The target is large ribosomal subunit protein bL21, from Bacteria candidate phyla: MKKAVITTGGKQYIVAEGDTLQVELLSEDKTVTFEPLLVIDGDKTLVGTPVVTGAKVTAKVDEQDVKTDKVVSIRYKAKKRVHKTRGHRQRKTTITISKIV

The starting design is an 85-residue minibinder: GREVAREFYRLLRRNRDNPNARRKLRLLERKGIFLREDDEIQQAERERIRGREYFLILFYSPRTGKNYTILIDRDFRVVAKHETQ

The two are predicted to dock like this:
């Protein structure tokens, strides 16, 4: 099975064709292309310096702007009012890997 | 997955206490690969290439502030290494 490592939004992902994953928010709303850092293609391994030149990971954008669930922290202190730390919703993009060449 | 990451951590721990394995780990460090327990494995998968099993490890090192991608076999031979800031 062909696999690749891509980097986007300061994070790295191991992907294969057909994988659906959430990544850091992307501006694209239909398709996106990545230059992979590493490709495993059968018995061959292609290593980037920093990217594998000529290789391409193409993905469909399934949902461009996905807000994750809020994380709400509640702290209780003796006699003190609870200071509610509002959760920060992370914005993500859901993609499906369509091709790794 | 997390299960593969735990397997890799066990492999590191087992080899940390073995003098012969320490030589292999030092060789990795000379190649710039710092496989320490305080590094954060973000993702790990098993890969099979020409009948040999490898770990594909994505990890972050707080020490260097960099992300690493390595493809490494169970004897700690590195077949691929990449680092990004």

The site consists of target strands and neighbouring loops. It offers hydrophobic side chains at V5, I14, L37 and I40, alongside polar K3, Q12 and D43, and the binder meets it with four strands. All structures and binding effects here are predicted by computation, not measured in a laboratory.

Substitutions are always in the binder. Each mutant is built on and compared with the reference, the best design so far, which is initially the starting design.

## Mutant 1: R50D/L71H

Binder R50, in a loop, rests against target D43 and makes a backbone hydrogen bond to it. Binder L71, on strand 3, touches target I40. The pair gives a large predicted loss, with no reliable binding pose. An aspartate may repel target D43, and histidine may be too polar for target I40, but the two effects cannot be separated.

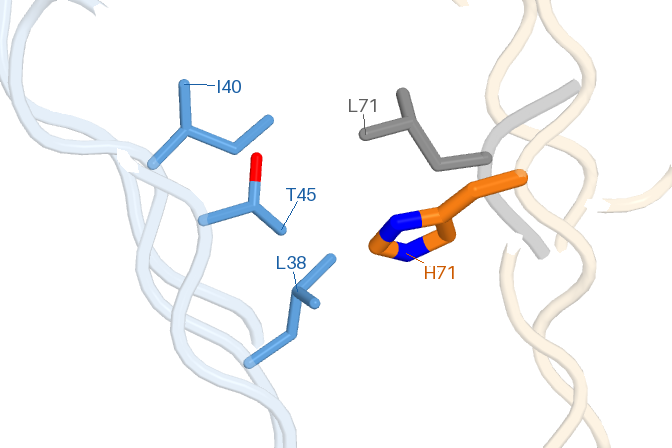
L71H laid onto the reference's pose near target L38, I40 and T45, with the old side chain gray, the new one orange and target residues blue. Only one of the repeated predictions is pictured each time, with dashes for its possible hydrogen bonds; the text goes by what most predictions agree on, which may be fewer bonds.

## Mutant 2: N67Q/A80L

On strand 3, binder N67 lies against target Q12, while A80 on strand 4 only grazes target L38, T45 and V47. Predicted binding is essentially unchanged, and the reference stays. The glutamine hydrogen-bonds to the backbone of target Q12, and the leucine reaches target L38 and V47. Contacts elsewhere are both made and broken, so the changes may cancel.

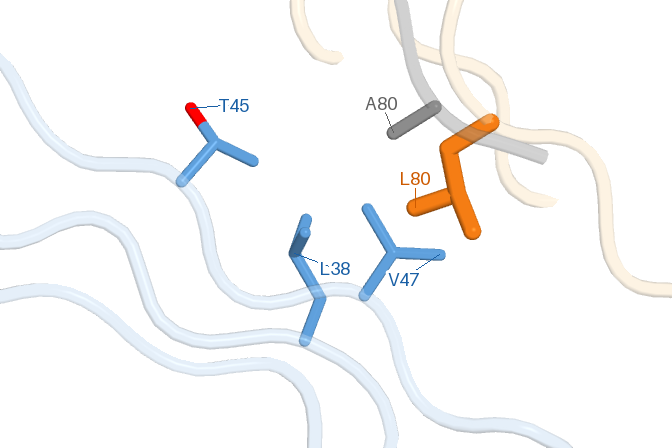
A80L beside target L38, T45 and V47.

## Mutant 3: Q43K/L56F

Binder Q43, on strand 1, touches target I14 and hydrogen-bonds to its backbone. Binder L56, on strand 2, covers target V5 and I14. A large predicted loss follows, and the binder cannot be placed with confidence. Lysine lacks glutamine's ability to both donate and accept hydrogen bonds, and phenylalanine may crowd the hydrophobic patch. Either could be responsible.

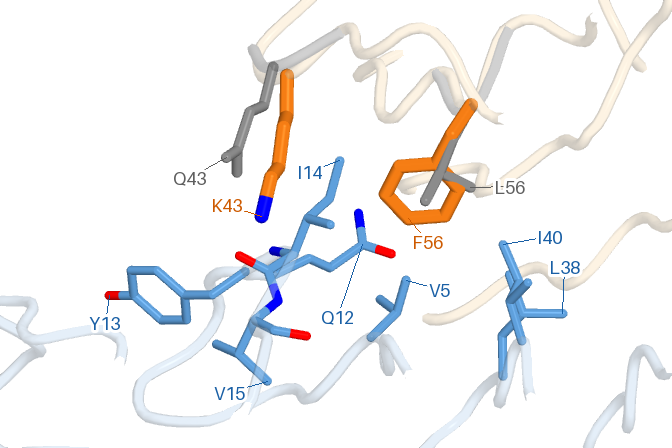
Q43K/L56F laid onto the reference's pose, with target residues including V5, I14 and I40.

## Mutant 4: L58V/K81M

From strand 2, binder L58 contacts target V5, Q12, Y13 and I14. Binder K81, on strand 4, brushes target V47. The prediction is about level, so the pair is not kept. Valine retains target Q12 and I14, methionine finds no lasting partner, and binder H82 loses its hydrogen bond to the backbone of target P50. Both substitutions could be neutral, or they could offset each other.

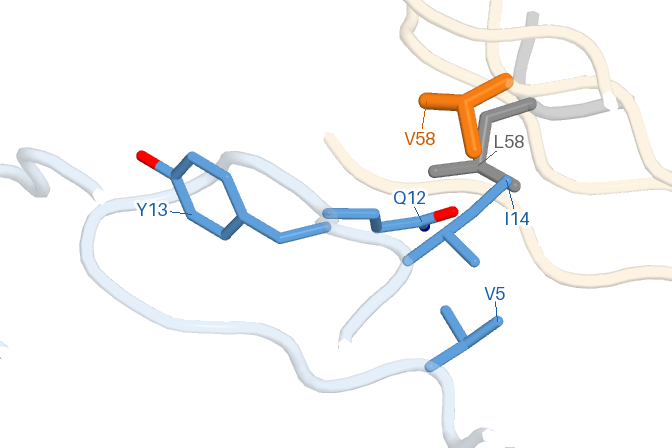
L58V against target V5, Q12, Y13 and I14.

## Mutant 5: R50H/L58Y

This mutant alters binder R50, the loop contact with target D43, and binder L58, which lies over target V5 and Q12 to I14. The result is a large predicted loss. No dependable pose emerges. Tyrosine may be too bulky to sit against the target strand, although the loop substitution may contribute too.

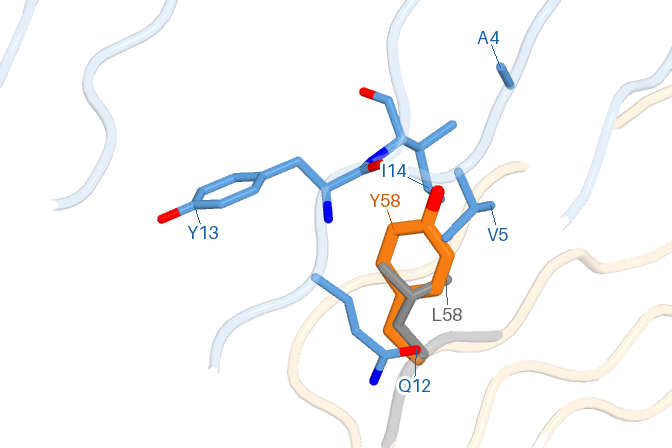
L58Y laid onto the reference's pose beside target A4, V5, Q12, Y13 and I14.

## Mutant 6: L58F/L71F

Two binder leucines become aromatic: L58, facing target V5 and Q12 to I14, and L71, facing target I40. This brings a predicted loss, and the pose is uncertain. Both positions remain hydrophobic, which suggests that size or shape is the difficulty at one or both.

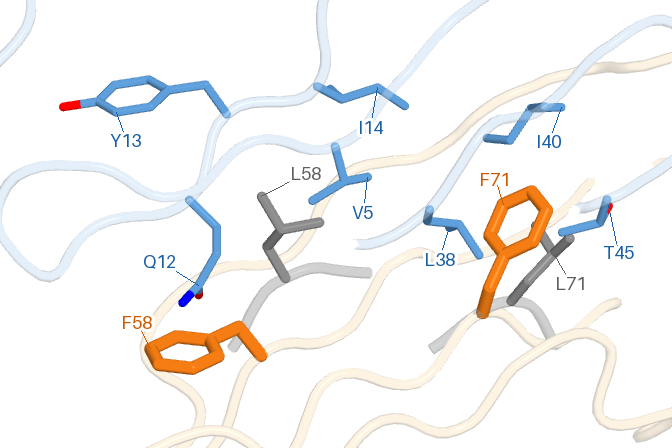
L58F/L71F among target residues including V5, Q12, I14 and I40.

## Mutant 7: E53D/T69S

Binder E53, on strand 2, has no persistent target contact. Binder T69, on strand 3, touches target V5 and hydrogen-bonds to target Q12. The pair yields a predicted gain and becomes the reference.

Serine keeps the hydrogen bond and gives up target V5, while the aspartate remains unengaged. Elsewhere, binder E45 gains a salt bridge to target K3, and binder T84 now touches and hydrogen-bonds to target Q12. Removing threonine's methyl group may let the sheet settle differently, but neither substitution is tested alone.

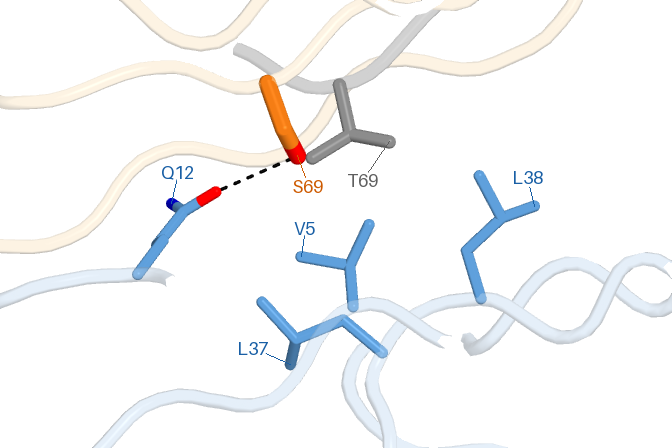
T69S with target V5, Q12, L37 and L38.

## Mutant 8: Q42R

Binder Q42, on strand 1, makes only glancing contact with target R75. There is no appreciable predicted change, and the reference stands. The arginine ends up near target K11, another positive charge. Any repulsion seems to cost little, perhaps because these flexible side chains can turn toward solvent.

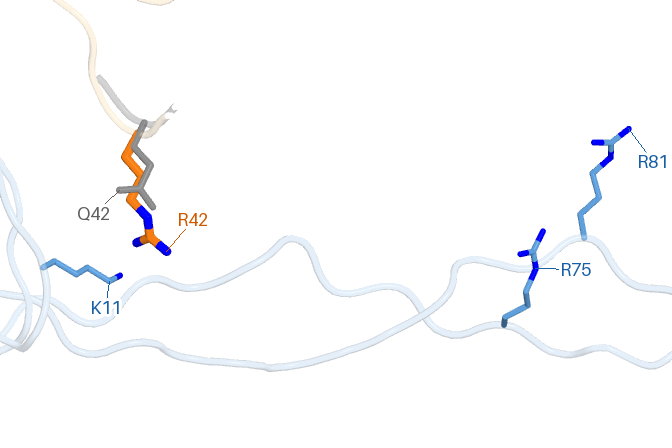
Q42R near target K11, R75 and R81.

## Mutant 9: L58V

Binder L58, still touching target V5, Q12, Y13 and I14, is now shortened on its own. The predicted gain is large, and L58V joins E53D/T69S in the reference.

Valine contacts just target Q12 and I14, while binder H82 gains a backbone hydrogen bond to target Q12. A compact, strand-favoring side chain may let the backbones approach more closely, which would also fit the losses in mutants carrying tyrosine or phenylalanine here. The same valine brings no gain in mutant 4, so either K81M masks its benefit there or the benefit depends on E53D/T69S.

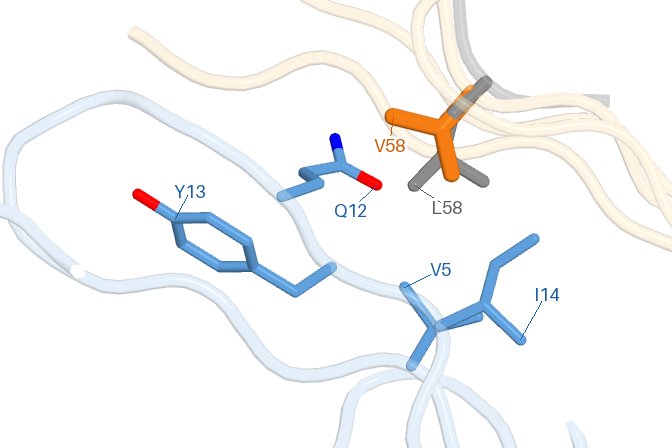
L58V with target V5, Q12, Y13 and I14.

## Mutant 10: Q42R

In the updated reference, binder Q42 has no stable contact with the target. Arginine again leaves predicted binding about where it was and is not adopted. It sits near target K11 as before, so in both backgrounds the added charge appears to find nothing complementary.

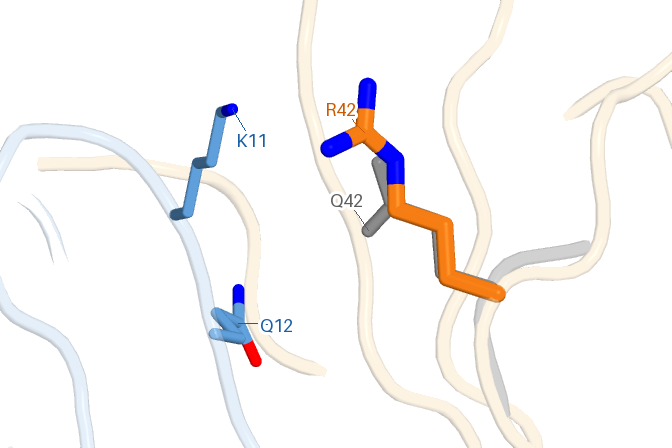
Q42R beside target K11 and Q12.

## Mutant 11: Q42M/L71G

Binder Q42 lacks a regular partner, whereas binder L71 leans on target I40. Replacing both causes a large predicted loss, without a trustworthy pose. Glycine is the likelier cause, since it removes a hydrophobic contact and tends to destabilize strands, and position 42 tolerates arginine. A role for methionine is not excluded.

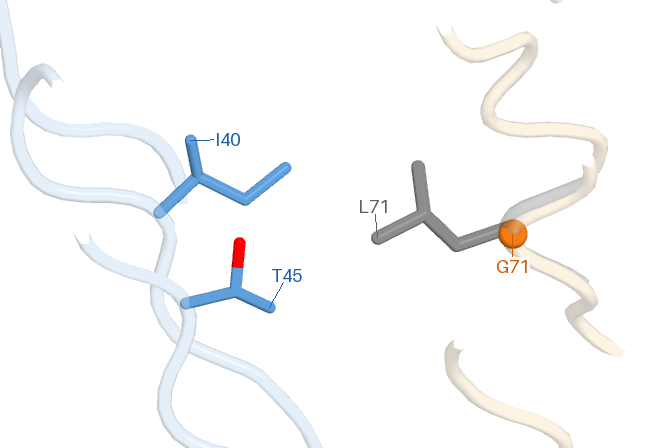
L71G opposite target I40 and T45.

## Mutant 12: N15A/V79R

Binder N15, in helix 1, makes no sustained target contact, and V79, on binder strand 4, skims target V47. A predicted gain results, and both substitutions pass into the reference.

The arginine lies against target T45, while the alanine remains out of contact. The longer side chain may extend the interface, and alanine may favor the helix. The credit cannot be divided between them.

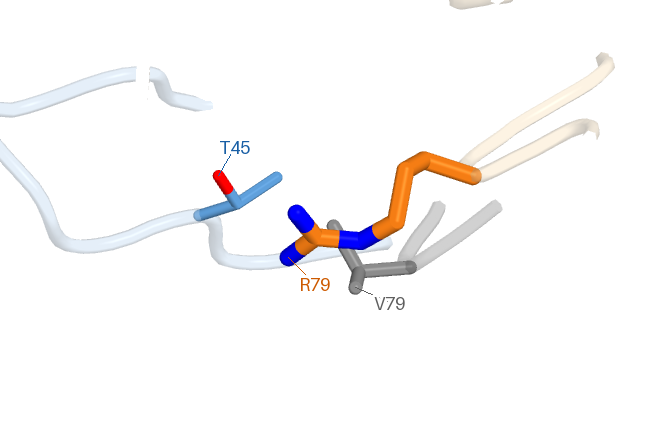
V79R next to target T45.

## Mutant 13: Y9V/Q43L

Binder Y9, in helix 1, does not steadily engage the target. Binder Q43 both touches target I14 and hydrogen-bonds to its backbone. The mutant shows a large predicted loss and no well-defined pose. Leucine's side chain cannot form that hydrogen bond, a plausible cause, though removing the tyrosine could also disturb the binder's own fold.

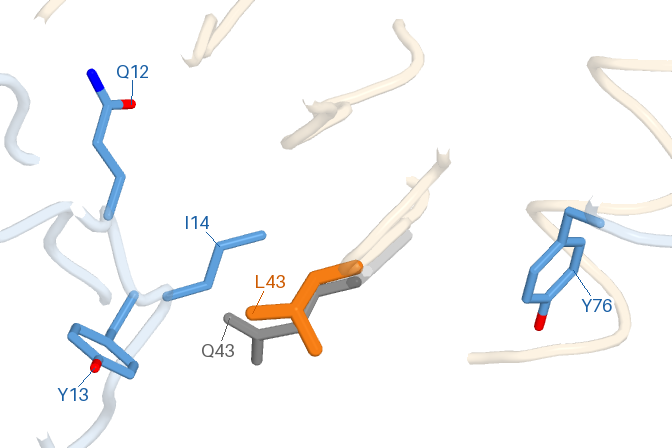
Q43L with target Q12, Y13, I14 and Y76.

## Mutant 14: Q43Y/R79S

Binder Q43, the partner of target I14, changes together with binder R79, which touches target T45. The outcome is a large predicted loss, with the binder's placement unresolved. Lysine, leucine and tyrosine at position 43 all accompany large losses. This points to a need for glutamine's amide at the target backbone, although each comes with a second substitution.

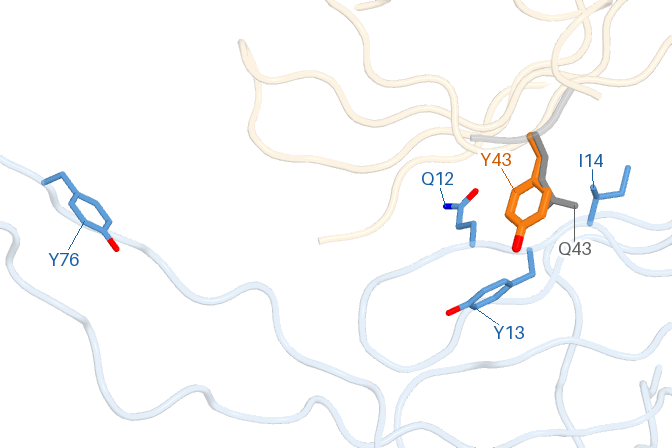
Q43Y with target Q12, Y13, I14 and Y76.

## Mutant 15: G1A/E47D

The binder's N-terminal G1 has no consistent target contact. Binder E47, on strand 1, lies against target K3 and I40 and forms a salt bridge with the lysine. Here the predicted loss is large.

Alanine remains uninvolved, and aspartate scarcely reaches either target residue. Binder E45 also loses its salt bridge to target K3, and binder N67 and S69 lose hydrogen bonds to target G10 and Q12, respectively. New contacts from binder R46, R79 and H82 evidently do not compensate. The shorter acid may shift how the whole sheet sits.

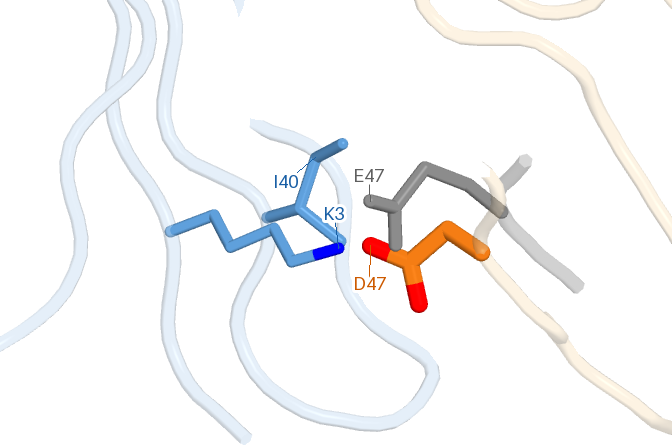
E47D facing target K3 and I40.

## Mutant 16: R13P/E47D

Binder E47, the partner of target K3 and I40, is shortened again, alongside a change at binder R13, a helix 1 residue with no lasting target contact. The pair produces a predicted loss.

This time aspartate keeps the salt bridge and its contact with target K3, but not with I40. Proline makes no target contact and may strain the helix. Weaker packing against target I40 is common to both E47D mutants, suggesting that reach matters as well as charge. Why the salt bridge survives only here is unclear.

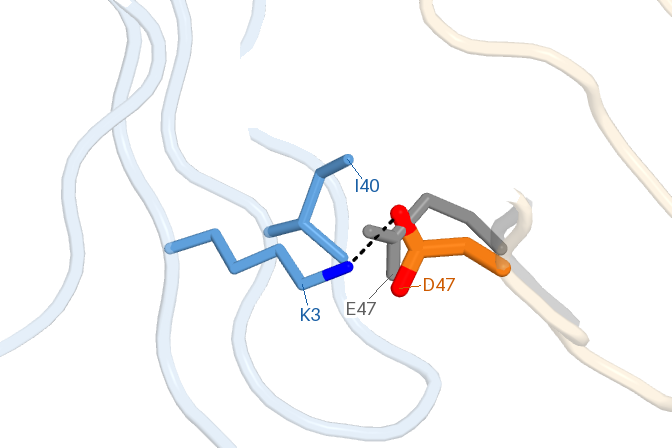
E47D alongside target K3 and I40.

## Mutant 17: R46T/E47M

On binder strand 1, R46 only just meets target K3, while E47 pairs with that lysine and touches target I40. Changing both leads to a large predicted loss, and no convincing pose is found. Methionine has length but no charge, so the missing salt bridge is a likely factor. The share due to R46T is unknown.

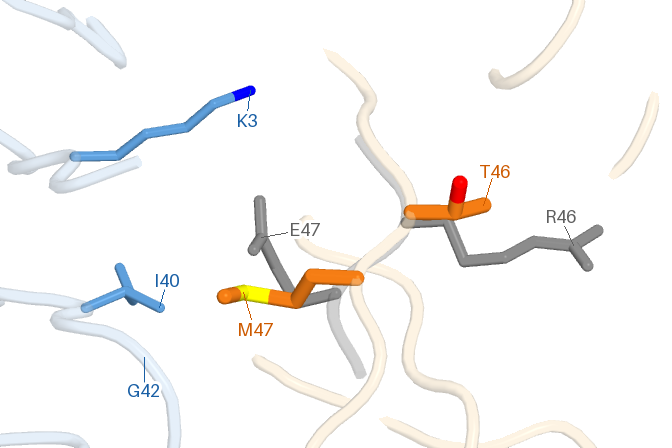
R46T/E47M near target K3, I40 and G42.

## Mutant 18: I49Y/L56V

Binder I49, on strand 1, contacts target I40 and D43, and binder L56 covers target V5 and I14. A large predicted loss leaves the reference in place.

Tyrosine moves to target T45, and valine touches target I14 and I40 but not V5. Packing also disappears between binder E47 and target K3, binder R50 and target D43, and binder L71 and target I40. Enlarging one side chain while shrinking the other may unseat this end of the interface.

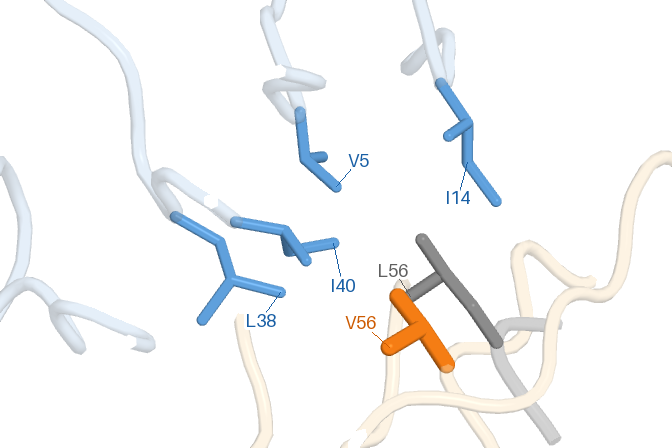
L56V among target V5, I14, L38 and I40.

## The resulting design

The best design overall is mutant 12, which carries N15A/E53D/L58V/T69S/V79R: GREVAREFYRLLRRARDNPNARRKLRLLERKGIFLREDDEIQQAERERIRGRDYFLIVFYSPRTGKNYSILIDRDFRVRAKHETQ

It shows a large predicted gain over the start, and its interface is modelled with confidence.

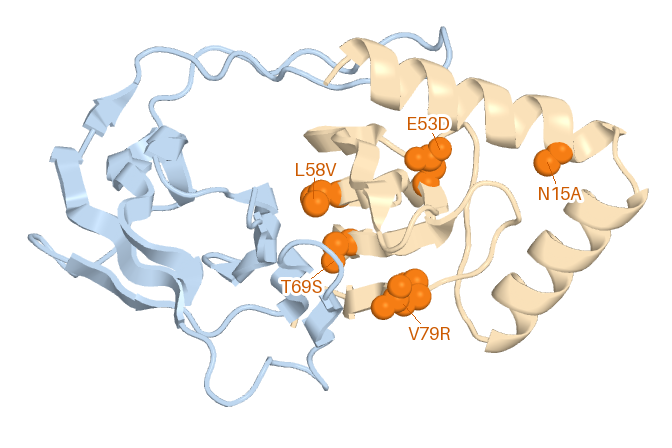
The whole final complex, with the target pale blue, the binder pale orange and side chains that differ from the start as orange spheres.

## What the target wants from a binder

The predictions favor a sheet with closely fitted aliphatic side chains: binder L56 over target V5 and I14, binder I49 and L71 around target I40, and a compact valine at binder position 58. That valine is the only substitution to give a predicted gain alone, and it does so with E53D/T69S present.

Around this core, they favor specific polar partners. Binder Q43 supplies an amide to the backbone of target I14, and the glutamates at binder 45 and 47 pair with target K3. Binder S69, H82 and T84 hydrogen-bond to target Q12, with H82 also engaging the backbone of target L37, G48 and P50. At the margins, binder R50 meets target D43, binder N67 meets target G10, and binder R79 reaches target T45.

The predictions disfavor aromatic residues at binder 49, 56, 58 and 71, glycine at 71, replacing Q43 or R50, and shortening or neutralizing E47. All of these warnings come from paired substitutions, so the recurring patterns deserve the most weight. Arginine at binder 42 offers no predicted benefit, and overall a close fit appears to matter more than added side-chain bulk.